Refining a nanobody against TadD

The starting design was a 124-residue nanobody that set all three CDR loops against a mostly helical surface of the Flp pilus assembly protein TadD from Granulicella aggregans. Every structure and binding effect described here was computed, not measured.

Target sequence, possibly one domain of the protein: MAEGNASRAAELFEQVLAARPGDVEAAHGLIRALVDSGRVDEALARTQQLIEREPDDVLAVTRLSMIYQQKGMITEAEAAAARAKILGWKMELRGGPVAKTDL

Starting nanobody: QVQLQESGGGLVQAGGSLRLSCAASGRTDSTFAMGWFRQAPGKEREFVATVRWFSGSTVYADFVKGRFTLSRDNAKNMVYLQMNSLKPEDTAVYYCGADIIGRGGYRPEGYDYWGQGTQVTVSS

Computed backbone of the complex, before any changes:
């Protein structure tokens, strides 16, 4: 059941993204569906593509850390988690995302 | 972990050309971007060029002004910097860096792994 629902969800989010390539919510939905269906390498690629466009998206960087952890890439996962923490602090201090500099 | 090795540096007269190479090995599936930076004596490491792995888009520092071209060979995990119309001001150690978490940007702090550097010397 969960794999079938996740595979159908991934297909639907792909269709949304085909029509609206910059739809961040659909990109997150697709990534979640890919993870839930065990398609980890595809989830990694889609997460990286989202971050390339939205480098300050805290949820996307958090997902990247989780995906790196799942693949045994611990150093990379820790670096991504540290970045996500910094991004979360910046959002709380400013009431929203402001992409000024990397730390 | 990603390991990076630069090559192709050397001595060239002003107006000449060099091609730098950066070989990537290890967990290269983590790479968001690979970039070139340079460091002259007494200066901080400065951005030269970067390629984003997924879009393929390239960004160059303003001082490049079309003189350098960045390219990649995905099959070999190689990135190249073709440097034309070289000037004495281009003299520096050139470093290849890899961004594995997608910070992006033009700062050395956005890159997680570095090569050991290759010297470029442009004589007048």
């Amino acid at each position: 059941m969960a794999e079938g629902n996740a595979s159908r969800a991934a297909e639907l989010f792909e269709q949304v993204l085909a029509a609206r390539p910059g739809d961040v919510e659909a990109a997150h939905g697709l990534i979640r569906a890919l993870v839930d269906s065990g398609r980890v390498d595809e989830a990694l690629a889609r997460t990286q593509q989202l971050i390339e466009r939205e480098p300050d998206d805290v949820l996307a960087v958090t997902r990247l850390s989780m995906i790196y952890q799942q693949k045994g890439m611990i150093t990379e996962a820790e670096a991504a988690a540290a970045r996500a923490k910094i991004l979360g602090w910046k959002m709380e201090l400013r009431g929203g995302p402001v992409a000024k500099t990397d730390l | 972990q990603v390991q990076l090795q630069e090559s192709g540096g050397g001595l060239v007269q002003a107006g000449g050309s060099l091609r730098l190479s950066c070989a990537a090995s290890g967990r290269t599936d983590s790479t968001f971007a690979m970039g070139w930076f340079r460091q002259a004596p007494g200066k901080e490491r400065e951005f030269v060029a970067t390629v984003r792995w997924f879009s393929g888009s390239t960004v160059y520092a303003d001082f490049v002004k079309g003189r350098f071209t960045l390219s990649r060979d995905n099959a070999k995990n190689m990135v190249y910097l073709q440097m034309n119309s070289l000037k004495p001001e281009d003299t520096a150690v050139y470093y290849c860096g890899a961004d594995i978490i997608g910070r992006g940007g033009y700062r050395p702090e956005g890159y997680d792994y570095w090569g050991q550097g290759t010297q470029v010397t442009v004589s007048s």

Numbering runs sequentially along each chain, without an antibody scheme. In CDR1, binder R27 rested on target M73, S30 on target Y68, and F32 on target Q48, I51 and L64. CDR2 gathered R52, F54 and S55 around target E52. In CDR3, I100 met target Y68 and E76, I101 covered target A79, A80 and R83, and R103 also lay against target R83. Each mutant carried replacements in the nanobody and was compared with its parent, the best design up to that point.

R27→Q + T31→I scored above the starting design and became the parent. Q27 kept the contact with target M73, and position 31 still only grazed target Q48. The differences lay elsewhere: binder Y113 gained a hydrogen bond to target E76, while binder D29 settled against target L44 and came near the like-charged target D41. A small adjustment of the fit may explain the gain, but neither replacement could be credited alone.

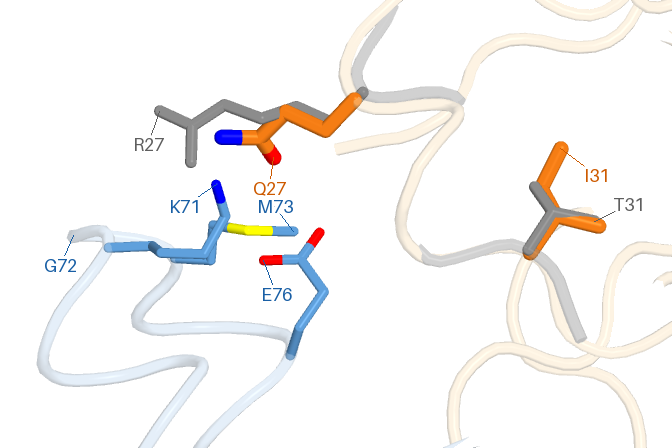
R27→Q + T31→I near target M73 and E76, with old side chains gray, new ones orange and target residues blue. Each close-up shows one of several predicted models, with close polar atoms joined by dashes; a bond that most other predictions lack is treated as absent in the text.

R52→E + S55→D was strongly disfavored by the calculation. In the parent, R52 lay against target E52 and S55 hydrogen-bonded to it, whereas the mutant could not be placed reliably. Removing a positive charge and adding two carboxylates beside a glutamate probably made this patch repulsive.

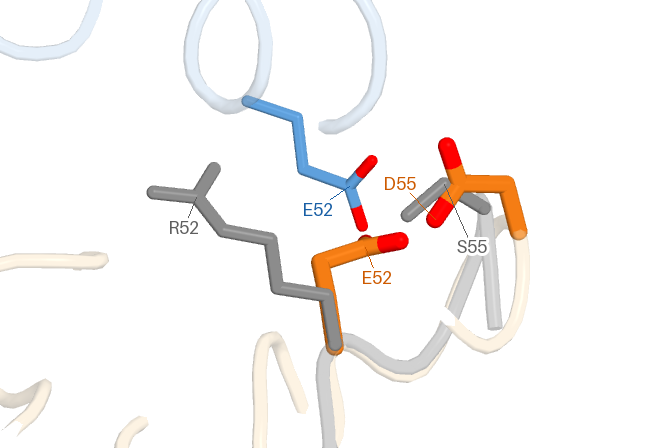
R52→E + S55→D beside target E52, with the mutant overlaid on the parent's pose.

S30→V scored below the parent. Valine still touched target Y68 and also reached target M73, but the backbone hydrogen bond at this position went to target Q48 instead of Y68. The added nonpolar contact apparently did not compensate for the shifted bond or the missing hydroxyl.

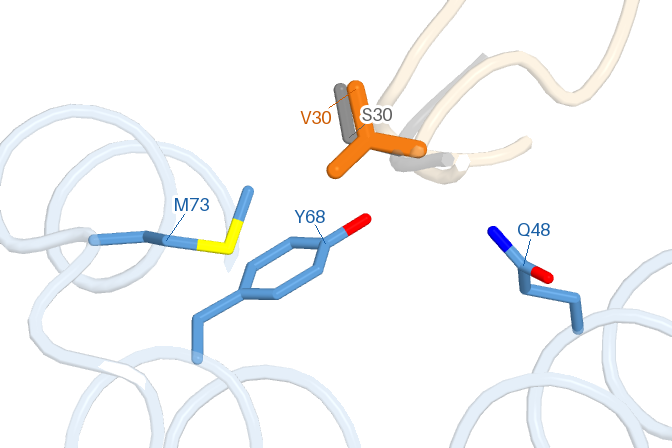
S30→V among target Q48, Y68 and M73.

F32→Y + R103→A was predicted to destabilize the complex greatly. F32 had been nestled against target Q48, I51 and L64, and R103 against target R83, but no dependable pose emerged for the mutant. Burying a tyrosine hydroxyl near nonpolar side chains can be costly, as can trimming a long side chain to a methyl group. Either could have been responsible.

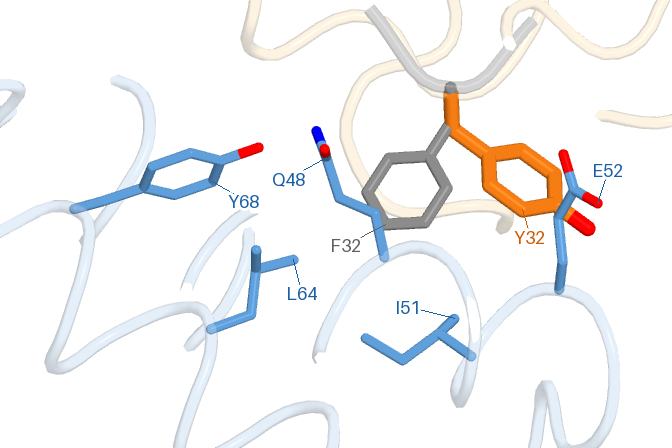
F32→Y overlaid on the parent's pose, near target Q48, I51, L64 and Y68.

F32→L was favored by the calculation and was carried forward. Leucine retained the contact with target Q48 but gave up target I51 and L64, while binder W53 gained a backbone hydrogen bond to target E52. The smaller side chain may have let CDR2 seat more closely. A residue can thus touch less of the target and still improve the predicted interface as a whole.

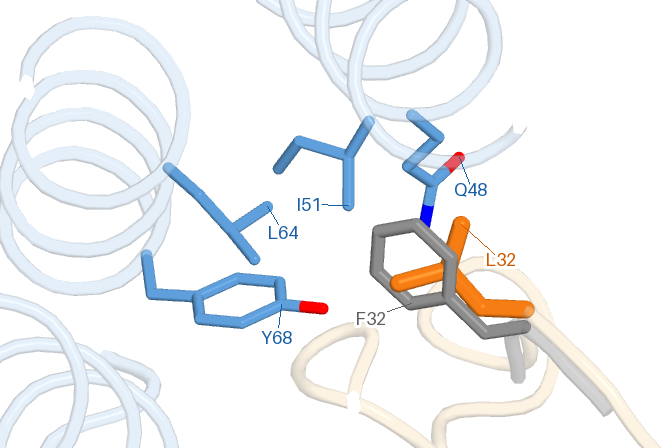
F32→L facing target Q48, I51, L64 and Y68.

With R103→D, the design scored below its new parent. Both side chains lay against target R83, and aspartate formed no salt bridge there despite its opposite charge. Arginine's length and flat guanidinium group may suit this contact better, since two arginines can stack even though both are positive.

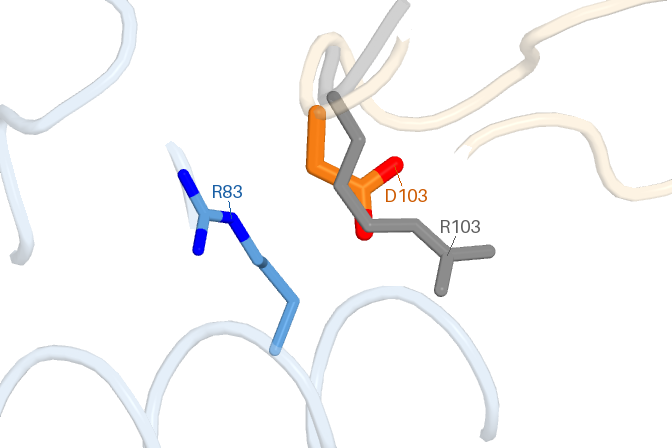
R103→D next to target R83.

S30→T scored about level with the parent, which was retained. Threonine preserved the backbone hydrogen bonds that serine now made to target Q48 and Y68, stayed against Y68, and added a contact with target M73. The similarly shaped valine had also reached M73 in an earlier parent yet fared worse, which suggests that the hydroxyl mattered more than the extra packing.

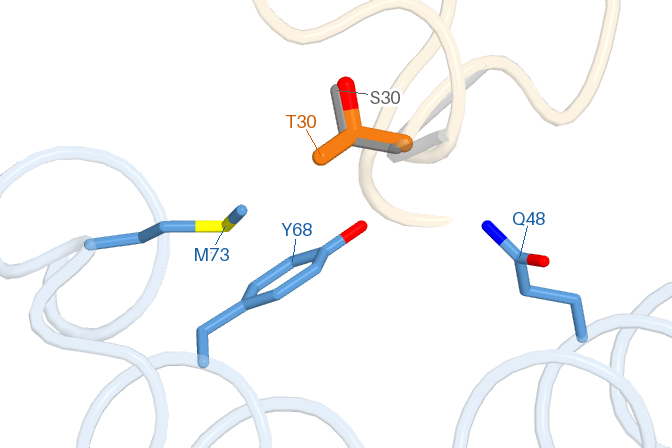
S30→T with target Q48, Y68 and M73.

The calculation strongly disfavored S30→G + F54→L. Glycine kept the backbone hydrogen bond to target Y68 but lost the packing there and the bond to target Q48. L54 held on to target Q48 and Q49 and its backbone bond to target E52, yet no longer packed against that glutamate, and binder W53 lost its bond to it as well. Both loops gave up contacts, so the cost could not be assigned to one replacement.

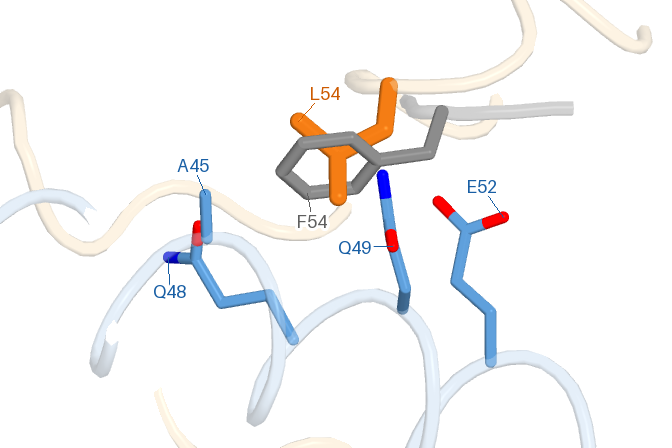
F54→L beside target A45, Q48, Q49 and E52.

S55→D + R103→Y scored far below the parent. No trustworthy pose remained to compare with the parent's contacts at target E52 and R83. As in the earlier mutant containing D55, a carboxylate replaced a hydrogen-bond donor next to target E52. Repulsion is therefore a plausible cause, although the tyrosine may have contributed.

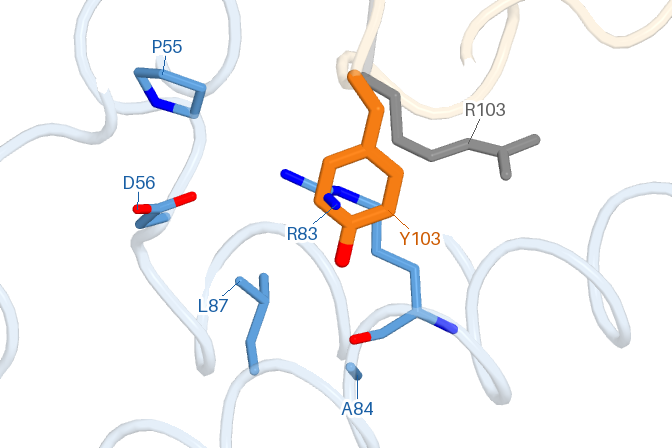
R103→Y superimposed on the parent's pose, near target P55, D56 and R83.

R103→W + G105→S was predicted to be strongly destabilizing. Tryptophan maintained the contact with target R83 and extended to target I86, while position 105 had no lasting contact before or after. These contacts do not explain the loss. One possibility is that CDR3 depended on a backbone shape that glycine adopts more easily than other residues.

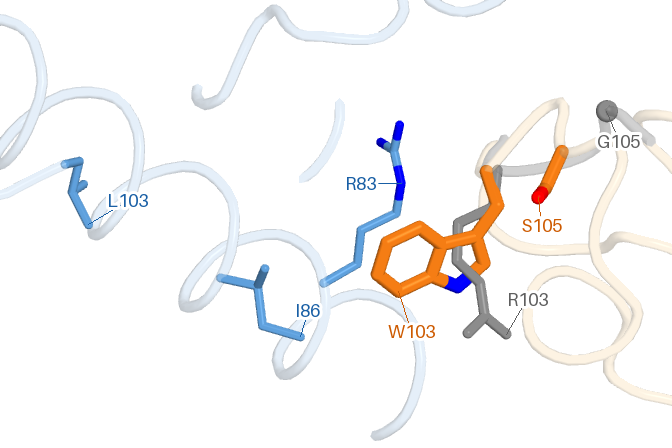
R103→W + G105→S near target R83, I86 and L103.

F54→A was heavily disfavored by the calculation. The phenylalanine had spread across target Q48, Q49 and E52, and without its ring the nanobody had no well-defined placement. This single replacement showed how much the prediction depended on F54, probably because a broad ring can cover the methylene groups of glutamine and glutamate side chains on a helix.

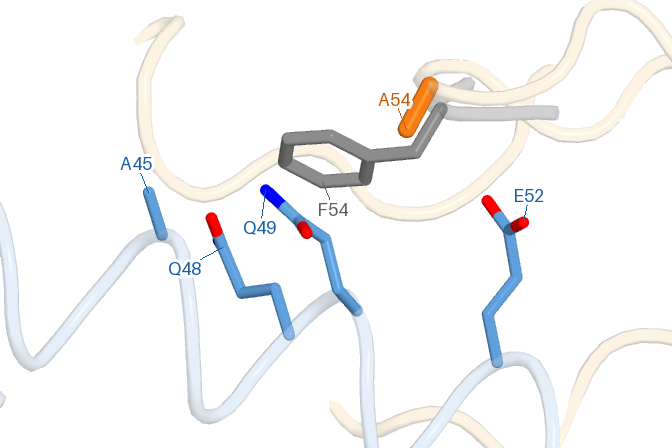
F54→A laid over the parent's pose, with target A45, Q48, Q49 and E52.

D29→S + S30→T was predicted to stabilize the complex, and this mutant became the parent. D29 had formed a salt bridge with target K71 but also sat close to target D41. Serine gave up both charge interactions and kept the backbone hydrogen bond to target Q48, while T30 again added target M73. Because S30→T alone had been neutral in the same parent, the gain pointed to D29→S, by itself or together with threonine. Relieving the repulsion was apparently worth more than the salt bridge.

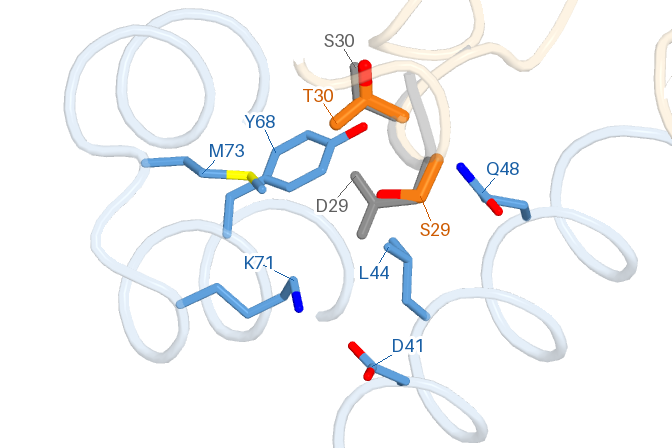
D29→S + S30→T among target D41, Q48, Y68, K71 and M73.

I101→M + G105→M scored far below this parent. The nanobody adopted a different pose, in which M101 touched target R83 but not target A79 or A80, both of which isoleucine had covered. Position 105 still made no persistent contact. The compact, branched isoleucine may fit over those alanines better, though the loss of glycine could also have reshaped the loop.

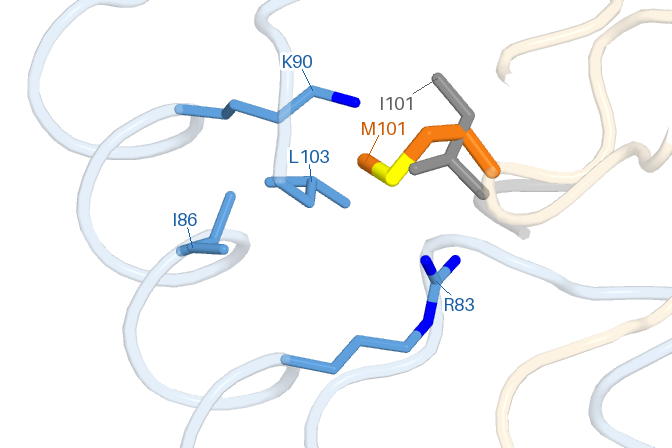
I101→M near target R83, I86 and K90, with the parent overlaid on the mutant's pose.

The calculation disfavored W53→T. The backbone hydrogen bond to target E52 was present with either residue, so the direct contacts offered no explanation. Tryptophan may help to support the shape of CDR2.

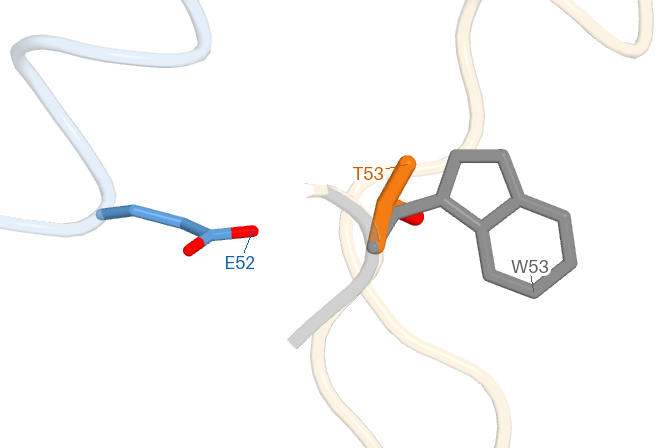
W53→T beside target E52.

For Q27→I + R103→W, the prediction was a large destabilization. Q27 had rested on target M73 and R103 on target R83, but the mutant's placement was too uncertain to show what became of either contact. Tryptophan at 103 had appeared in a poor mutant before, which made it a suspect without clearing I27.

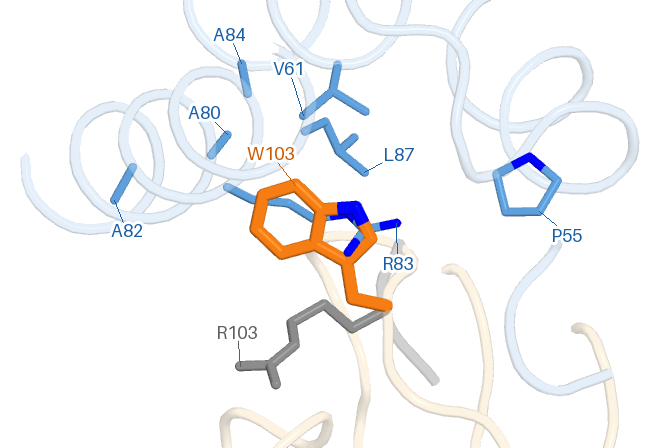
R103→W overlaid on the parent's pose, near target P55, V61, A80 and R83.

S55→P + R103→W scored far below the parent. The hydrogen bonds from S55 to target E52 and the contact of R103 with target R83 gave way to an unresolved pose. Proline has neither a backbone NH nor a hydroxyl to offer a carboxylate, so it could have done harm regardless of the tryptophan.

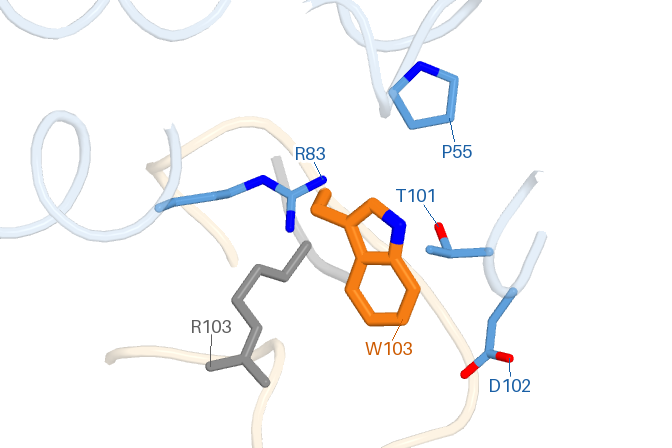
R103→W superimposed on the parent's pose, with target P55, R83, T101 and D102.

S55→T was strongly disfavored by the calculation. Threonine reproduced serine's backbone and side-chain hydrogen bonds to target E52, leaving the size of the loss unexplained by contacts. Its extra methyl group may have crowded or strained the turn of CDR2. The same exchange had been harmless at position 30, so how conservative a replacement is depends on where it sits.

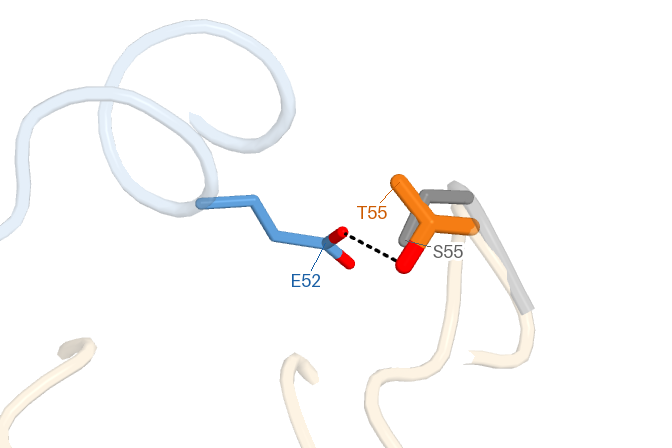
S55→T next to target E52.

The best design overall came from the D29→S + S30→T mutant and carried R27→Q + D29→S + S30→T + T31→I + F32→L. It scored far above the starting design, and its interface was predicted with confidence.

Final nanobody: QVQLQESGGGLVQAGGSLRLSCAASGQTSTILAMGWFRQAPGKEREFVATVRWFSGSTVYADFVKGRFTLSRDNAKNMVYLQMNSLKPEDTAVYYCGADIIGRGGYRPEGYDYWGQGTQVTVSS

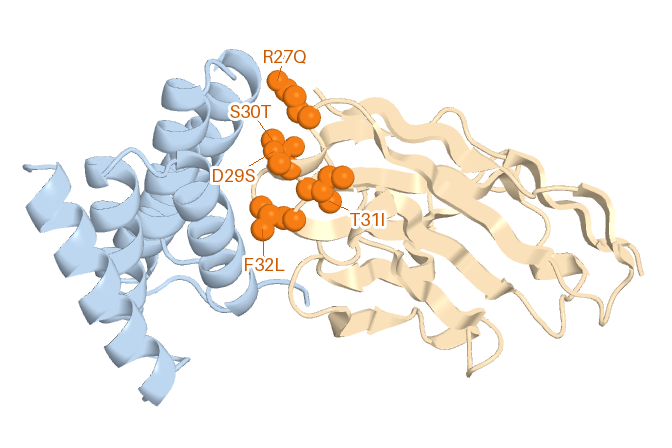
The whole final complex, with TadD pale blue, the nanobody pale orange and the side chains that differ from the start as orange spheres.

The predictions favor a binder that surrounds target E52 with hydrogen bonds from CDR2. That means the ring of F54 lying across target Q48, Q49 and E52, a small serine at 55, and R52 and W53 alongside. In CDR1, they favor a neutral serine at 29 near target D41, serine or threonine at 30 against target Q48 and Y68, and leucine over phenylalanine at 32. Binder Q27, resting on target M73, and I31 were favored as a pair.

In CDR3, the preferred arrangement keeps I100 and Y113 at target E76, the branched I101 over target A79 and A80, the long R103 against target R83, and glycine at 105, although among these only R103 was replaced alone. The predictions argue against placing acidic side chains near target E52 or D41, trimming the aromatic residues of CDR2, enlarging position 55, or assuming that an added contact or an opposite charge will be enough to improve binding.